Student: The target is a regulator of ribonuclease activity B domain-containing protein from Microbulbifer hydrolyticus: MKLVEELMQAAEADTDVLRSLDSNGDRFSVPRDVDFLIRATSRENAEIIAGFVNDFSYGAANTQESDGQWSVLIIVHMPVTQPVILSVSGFMLCIARLFGAEYDGWGCIAAGKT

The starting binder is a nanobody, numbered sequentially along its chain: QVQLVETGGGLVQAGGSLRLSCAASGNISSNYTTGWYRQAPGKQRELVAAIRRTGRTAYADSVQGRFTISRDNAKNAVYLQMNSLTPEDTAVYFCNAAPWGAPVEDDENDYWGQGTQVTVSS

In silico complex, binder last:
């Protein structure tokens, strides 16, 4: 129940990013670096999440710290066609919940202008 | 709602430098990817530089090594330091804040400044 609501909210946020990319001439099928962010509860939590992501090759994960807040930056080189980005973004949210962390979304730079 | 105001444009000789500033009326570090685009007459708008919420930067090939984007989160400001300018850099420069798809604090809107003219004379 609660997770389904979170996935629905994430899908809405994902669509807002897609709308912005489209308005800037993006070609969703062109792969680019996409940054996903998970807010961890501690350094140890961040390191466990990053290790999981790296070990299973879901992306290139690094831990970061700012103002006492630990996070995991996950970079995936991927297209952002709607079914693909919604699936990957939803998976990142599920990873966050499985490790007791919070998913903080994604962003990228528009790609594929000709 | 976020308002973006660019300053720092003007006329400069080739080889010179300018620093553009983009002041935001609200927090642009946690919910957006911010950056600079430019448009010369008769050309399409192109990315110049961007800084992601994560702090990772990207640059157009034509400005790599000459331009530096930076961000001051406390001031809600983004800067573009432009060095070694050439006449090909002449354009209107726009500040942009694009959504970062954060589920909790999502903002569906893309924001643009009014633009600032940069003219590089030979």

What does the site look like?

Tutor: Target helices supply Val17, Ser20, Leu21 and Asn24. Its strands carry acidic Asp33 and Asp35, hydrophobic Leu37, Leu73 and Ile75, and a stretch from Asp104 to Gly107 leading into a loop with Cys108 and Ile109. Every structure and outcome here is computed, not measured. Each variant is compared with the reference, the best design so far. Swapped residues always belong to the binder, and their contact partners to the target.

Student: In CDR3, Trp100 lies against target Asp35 and Gly105 through Gly107, Ala102 grazes Ala13, and Asp106 sits near Asp16. How does Trp100→Ile/Ala102→Tyr/Asp106→Ile affect binding?

Tutor: Very negatively, the prediction says. No reliable pose emerges. Isoleucine probably cannot cover the flat glycine-rich stretch as tryptophan does, or replace its hydrogen bond to the target's Asp104 backbone.

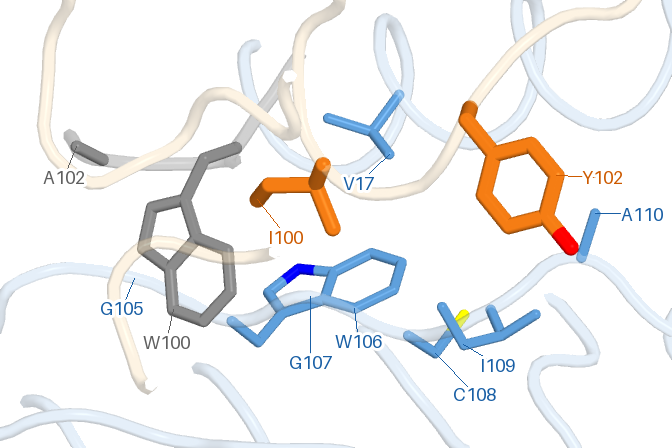
Trp100→Ile/Ala102→Tyr near target Gly105 to Ala110, with old side chains gray, new ones orange and target residues blue. Only one of the repeated predictions is pictured each time, with dashes for its possible hydrogen bonds; the discussion ignores those that don't recur across predictions.

Student: Arg56 in CDR2 forms salt bridges with target Asp33 and Asp35, while Asp106 and Glu108 both touch Asp16. What is your verdict on Arg56→Glu/Asp106→Gly/Glu108→Asp?

Tutor: Unfavourable; predicted binding falls sharply, with no trustworthy placement. Glutamate facing two aspartates would plausibly turn attraction into repulsion.

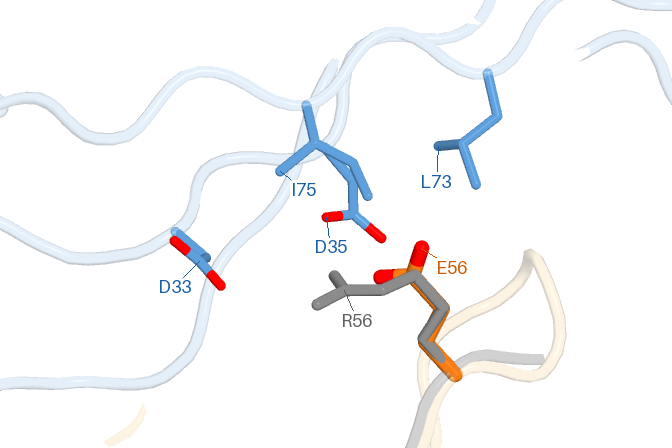
Arg56→Glu, overlaid on the earlier pose, with target Asp33 and Asp35.

Student: Thr33 brushes target Ile109, Ala98 brushes Ser20, and Arg56 also rests on Leu73 and Ile75. Is Thr33→Met/Arg56→Asn/Ala98→Ser beneficial?

Tutor: No, it is predicted to be highly detrimental, and its position is uncertain. Short, neutral asparagine likely misses both the salt bridges and the packing.

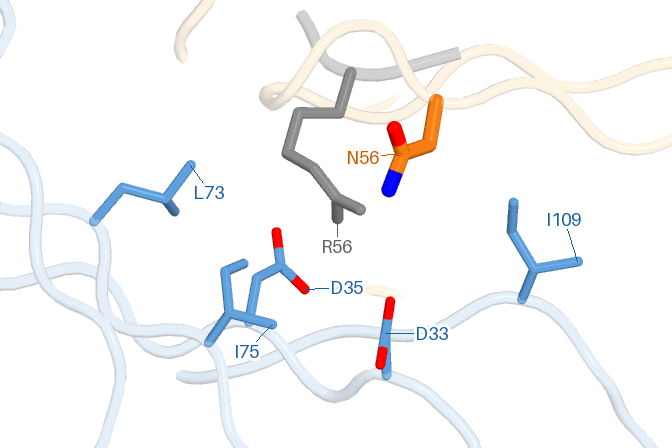
Arg56→Asn with target Asp33, Asp35, Leu73 and Ile75.

Student: Does Arg56→Met/Trp100→Leu/Ala102→Met favour binding? It changes the arginine on the acidic pair, the tryptophan on the strand and the lightly touching alanine.

Tutor: It strongly disfavours predicted binding, leaving no convincing complex. Both large residues lose their polar groups, which hydrophobic bulk presumably cannot replace.

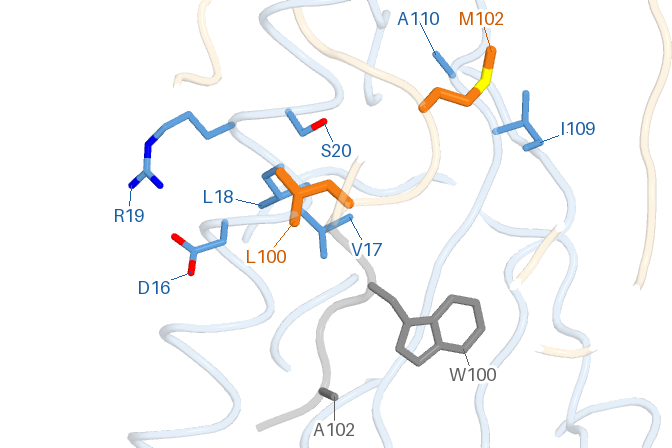
Trp100→Leu/Ala102→Met, overlaid on the earlier pose, with target Asp16 to Ser20 and Ile109.

Student: Arg53 touches target Leu37 and forms a salt bridge with Asp104; Asp106 and Glu108 flank Asp16. How do you rate Arg53→Glu/Asp106→Asn/Glu108→Asp?

Tutor: Strongly negative, most likely; the model finds no dependable pose. Reversing the charge beside target Asp104 may outweigh any relief near Asp16.

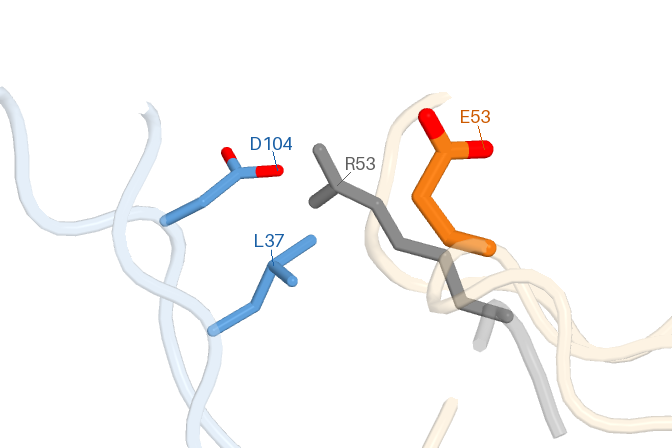
Arg53→Glu with target Leu37 and Asp104.

Student: Arg52 touches target Ile109 and, like Arg56, pairs with Asp35. Pro103 rests on Ala10 and Tyr103. Is Arg52→Tyr/Arg56→Tyr/Pro103→Arg an upgrade?

Tutor: A large predicted downgrade, without a settled pose. Removing both positive charges from around target Asp35 is one plausible cause.

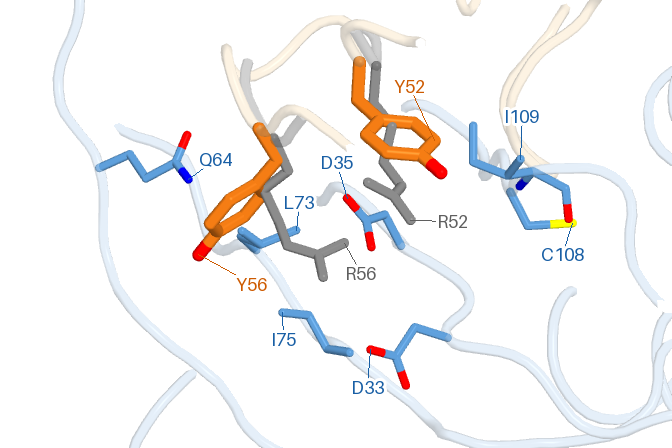
Arg52→Tyr/Arg56→Tyr, overlaid on the earlier pose, with target Asp33, Asp35 and Ile109.

Student: Asn31 has no steady partner, Arg52 has that salt bridge, and Ala58 grazes target Ile109. What is the impact of Asn31→Arg/Arg52→Leu/Ala58→Glu?

Tutor: Positive, most likely, and this becomes the reference. Leu52 packs against target Cys108 and Ile109, Glu58 leans on Ile109, and Arg31 finds no lasting contact. Covering the hydrophobic loop may be worth more than a second salt bridge to Asp35, though no swap is tested alone.

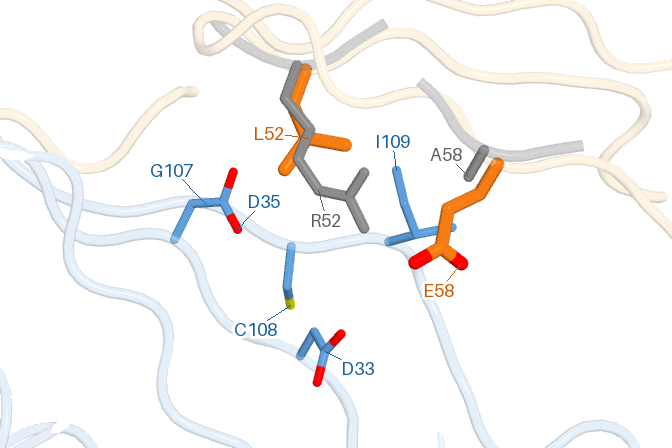
Arg52→Leu/Ala58→Glu with target Asp35, Cys108 and Ile109.

Student: Now Leu52 covers that loop, Arg56 pairs with target Asp35, and Pro103 touches Gln9, Ala10 and Tyr103. Your verdict on Leu52→His/Arg56→Lys/Pro103→Gln?

Tutor: Very unfavourable in the prediction, with no credible pose. Lysine keeps the charge but lacks arginine's broad hydrogen-bonding group, and the more polar replacements at 52 and 103 may share the blame.

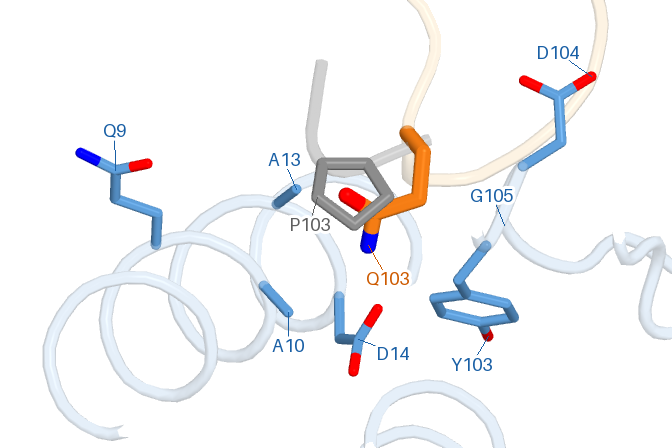
Pro103→Gln with target Gln9, Ala10 and Tyr103.

Student: Thr54 hydrogen-bonds to target Asp35 and nestles against Leu37 and Leu73. Val104 skims Glu102, and Asp106 touches Ala13 and Asp16. Does Thr54→Asn/Val104→Phe/Asp106→Glu help?

Tutor: No, it is expected to hurt badly, and the binder cannot be placed reliably. Threonine offers a hydroxyl for the acid and a methyl for the leucines, a combination asparagine probably cannot mimic.

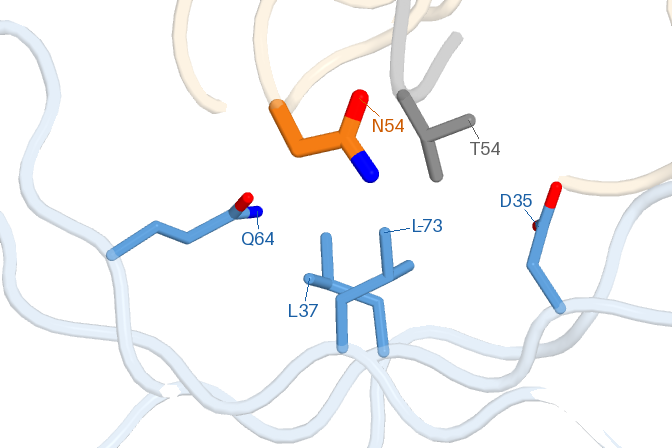
Thr54→Asn with target Asp35, Leu37 and Leu73.

Student: Gly101 makes a backbone hydrogen bond with target Trp106, Pro103 lies on Ala10 and its neighbours, and Glu108 is beside Asp16. Does Gly101→Asp/Pro103→Asp/Glu108→Arg favour binding?

Tutor: It heavily disfavours modelled binding. The pose moves, and Asp101 keeps the backbone bond but approaches target Asp14, while Asp103 and Arg108 hold nothing steadily. Repulsion and lost proline packing could both contribute.

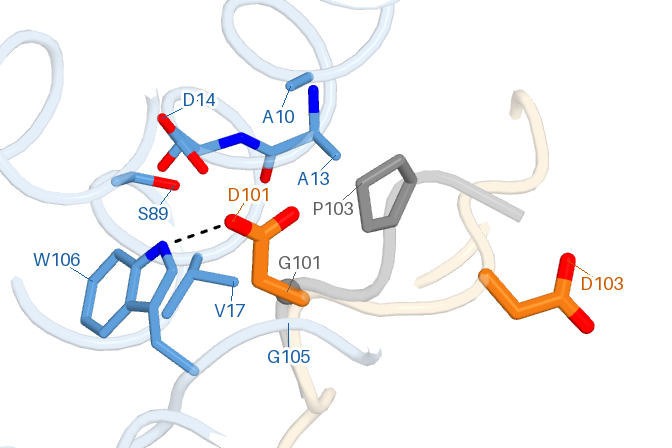
Gly101→Asp/Pro103→Asp with target Ala10, Asp14, Val17 and Trp106.

Student: How do you rate Thr54→Ile/Ala102→His/Pro103→Ile? The threonine bonds to target Asp35, the alanine skims Gly105, and the proline touches Tyr103.

Tutor: Very negative, most likely, with no clear pose. Ile54 has no hydroxyl for target Asp35, and the other swaps may distort CDR3.

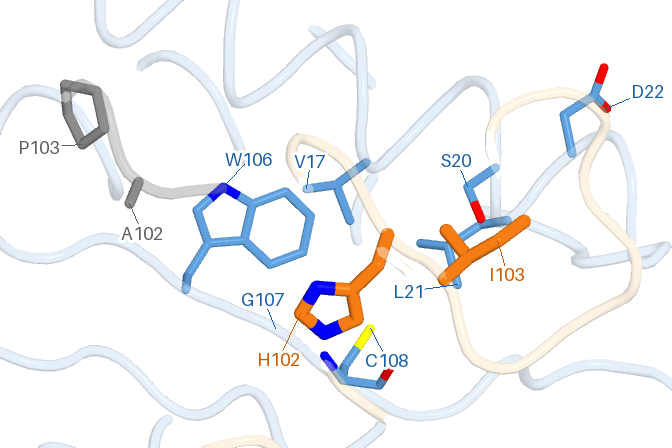
Ala102→His/Pro103→Ile, overlaid on the earlier pose, with target Val17, Ser20, Leu21 and Trp106.

Student: Gly101 holds the backbone bond to target Trp106, Ala102 makes only glancing contacts, and Asp107 has no steady partner. Is Gly101→Pro/Ala102→Gly/Asp107→Ser an upgrade or a downgrade?

Tutor: A predicted upgrade, and the new reference. The pose shifts: Pro101 rests on target Gly105, Gly102 takes over the Trp106 bond, and Ser107 grazes Asn24. Pro103 now meets target Val17 and Leu21, although Leu52 leaves the loop. Rigid proline beside flexible glycine may shape CDR3 to fit between strand and helix.

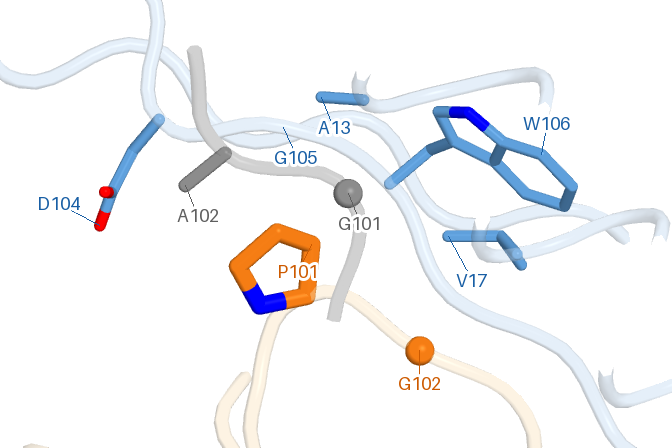
Gly101→Pro/Ala102→Gly with target Val17, Gly105 and Trp106.

Student: Arg31 remains unengaged, Gly102 bonds to target Trp106, and Glu105 now hydrogen-bonds to Ser20 and Asn24. What does Arg31→Ile/Gly102→Tyr/Glu105→Gly do?

Tutor: Most likely, it weakens binding greatly. In a shifted pose, Tyr102 contacts target Val17, Ser20 and Leu21 but loses the Trp106 bond, while Ile31 and Gly105 lack steady partners. The new contacts apparently cannot repay the lost hydrogen bonds.

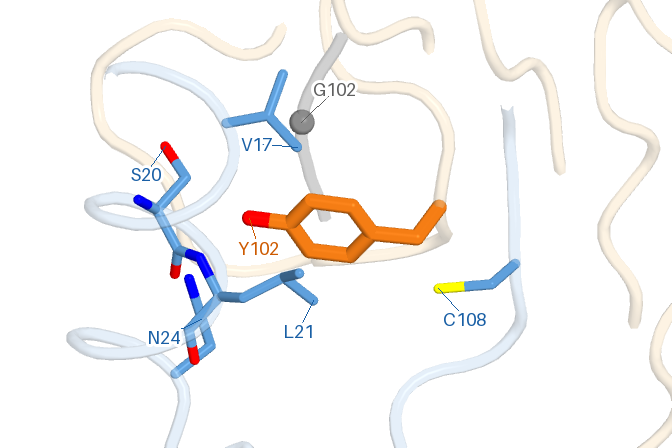
Gly102→Tyr, with the old binder overlaid on the new pose, and target Val17, Ser20 and Leu21.

Student: Ala50 skims target Ile109, Trp100 covers the strand, and Pro103 sits on Val17, Ser20 and Leu21. Your verdict on Ala50→Tyr/Trp100→Met/Pro103→Lys?

Tutor: Unfavourable; predicted binding drops steeply and no firm pose remains. Methionine lacks the flat ring, and lysine probably suits the hydrophobic helix face poorly.

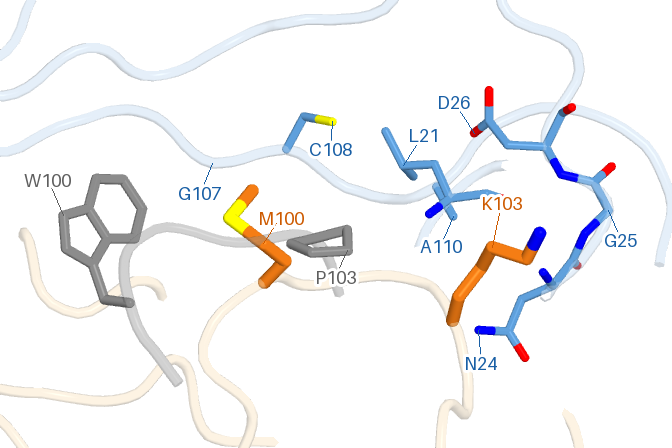
Trp100→Met/Pro103→Lys, overlaid on the earlier pose, with target Leu21, Asn24 and Gly107.

Student: Thr33 and Thr34 in CDR1 and Asp110 in CDR3 have no steady target contacts in this reference. Is Thr33→Ser/Thr34→Val/Asp110→Asn beneficial?

Tutor: Yes, the predicted benefit is large, making it the reference. None of the new residues engages the target steadily, but Leu52 regains target Cys108 and Ile109, while binder Leu47 leaves Ile109. The contacts hardly explain so large a gain; better loop support or less negative charge may contribute.

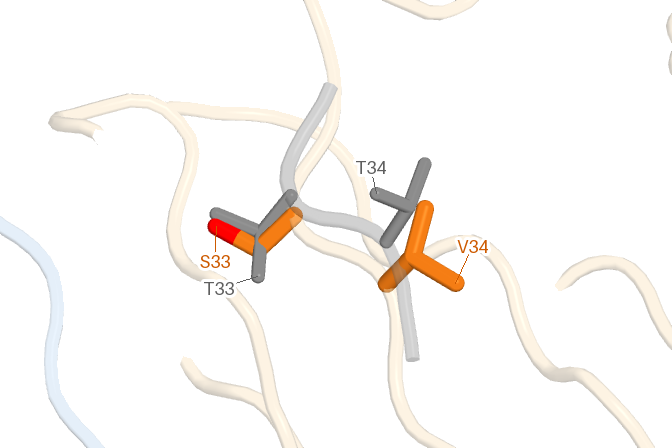
Thr33→Ser/Thr34→Val, with no target residue close enough to draw.

Student: Leu52 touches target Asp35, Cys108 and Ile109, Pro101 rests on Gly105, and Glu105 bonds to Ser20 and Asn24. Does Leu52→Thr/Pro101→Gly/Glu105→Val favour binding?

Tutor: It is predicted to disfavour it strongly. The binder shifts, Thr52 bonds to target Asp35, Gly101 bonds to Trp106, and Val105 has no steady partner. Losing both the loop packing and the helix hydrogen bonds probably costs more than these additions return.

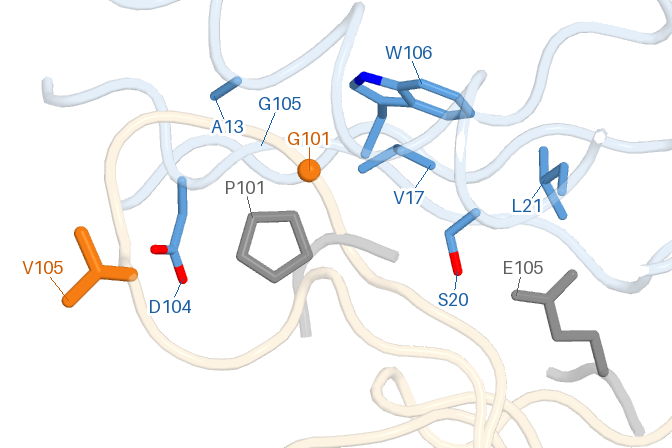
Pro101→Gly/Glu105→Val with target Ser20, Leu21, Gly105 and Trp106.

Student: Val104 now makes backbone hydrogen bonds with target Cys108 and Ala110 and, like Leu52, touches Ile109. Ser107 grazes Asn24. How do you rate Leu52→Arg/Val104→Trp/Ser107→Tyr?

Tutor: Strongly negative, most likely, with no secure placement. The starting design accommodated Arg52, so I suspect the bulky Trp104 crowds the target loop, though that is inference.

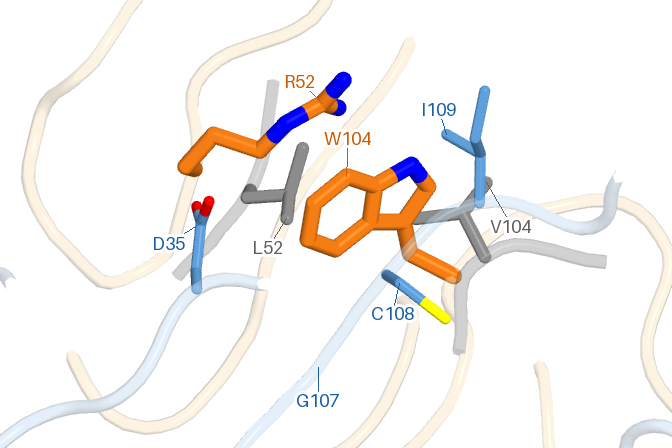
Leu52→Arg/Val104→Trp with target Asp35, Cys108 and Ile109.

Student: Pro101 and Gly102 lie along target Gly105 and Trp106, and Glu105 reaches Ser20 and Asn24. Is Pro101→Gly/Gly102→Leu/Glu105→Thr an upgrade?

Tutor: A large downgrade in the prediction. Gly101 just skims target Val17, Leu102 touches Ser20, and Thr105 touches Asn24 and Ala110. The hydrogen bonds from 102 and 105 vanish, as does Trp100's, suggesting a loosened CDR3.

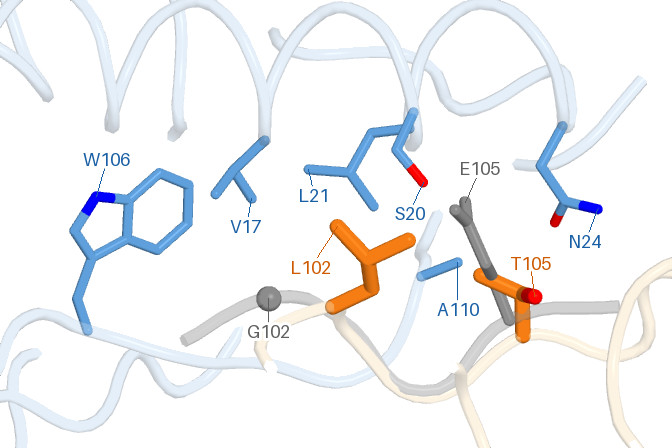
Gly102→Leu/Glu105→Thr with target Ser20, Asn24, Trp106 and Ala110.

Student: Thr54 bonds to target Asp35 and Gln64, Trp100 spans Leu37 and the glycine-rich strand, and Ser107 brushes Asn24. What is the impact of Thr54→Asp/Trp100→Tyr/Ser107→Arg?

Tutor: Very negative, most likely, and no reliable complex appears. Asp54 would face another acid, and tyrosine may not reproduce tryptophan's footprint.

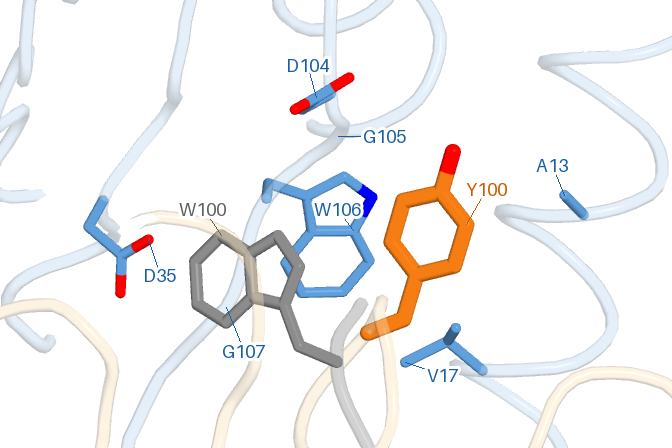
Trp100→Tyr with target Asp35 and Asp104 to Gly107.

Student: Which design is best overall?

Tutor: The one combining Asn31→Arg/Arg52→Leu/Ala58→Glu, Gly101→Pro/Ala102→Gly/Asp107→Ser and Thr33→Ser/Thr34→Val/Asp110→Asn. It is predicted to bind far better than the start, with a confidently modelled interface: QVQLVETGGGLVQAGGSLRLSCAASGNISSRYSVGWYRQAPGKQRELVAAILRTGRTEYADSVQGRFTISRDNAKNAVYLQMNSLTPEDTAVYFCNAAPWPGPVEDSENNYWGQGTQVTVSS

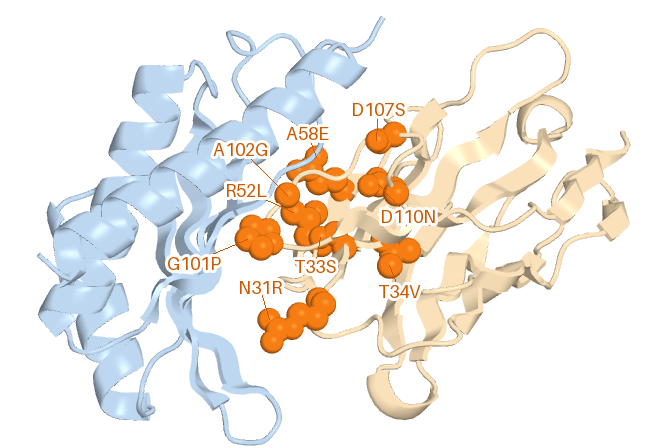
The whole final complex, with the target pale blue, the binder pale orange and side chains differing from the start as orange spheres.

Student: So what does this target want from a binder?

Tutor: In CDR2, the predictions favour Arg53 against target Asp104, Arg56 against Asp33 and Asp35, Thr54's small hydroxyl-bearing side chain between Asp35 and the leucines, and hydrophobic Leu52 on Cys108 and Ile109.

In CDR3, they favour Trp100 across the glycine-rich strand, then Pro101 and Gly102, which presents its backbone to target Trp106. Pro103 covers the hydrophobic helix face, compact Val104 pairs with the target loop, and Glu105 hydrogen-bonds to Ser20 and Asn24.

They disfavour acids at binder positions 53, 54, 56 and 101, bulky residues at 102 and 104, and every replacement tried for Thr54, Arg56, Trp100 or Pro103. Because the swaps come in groups, each preference is an inference.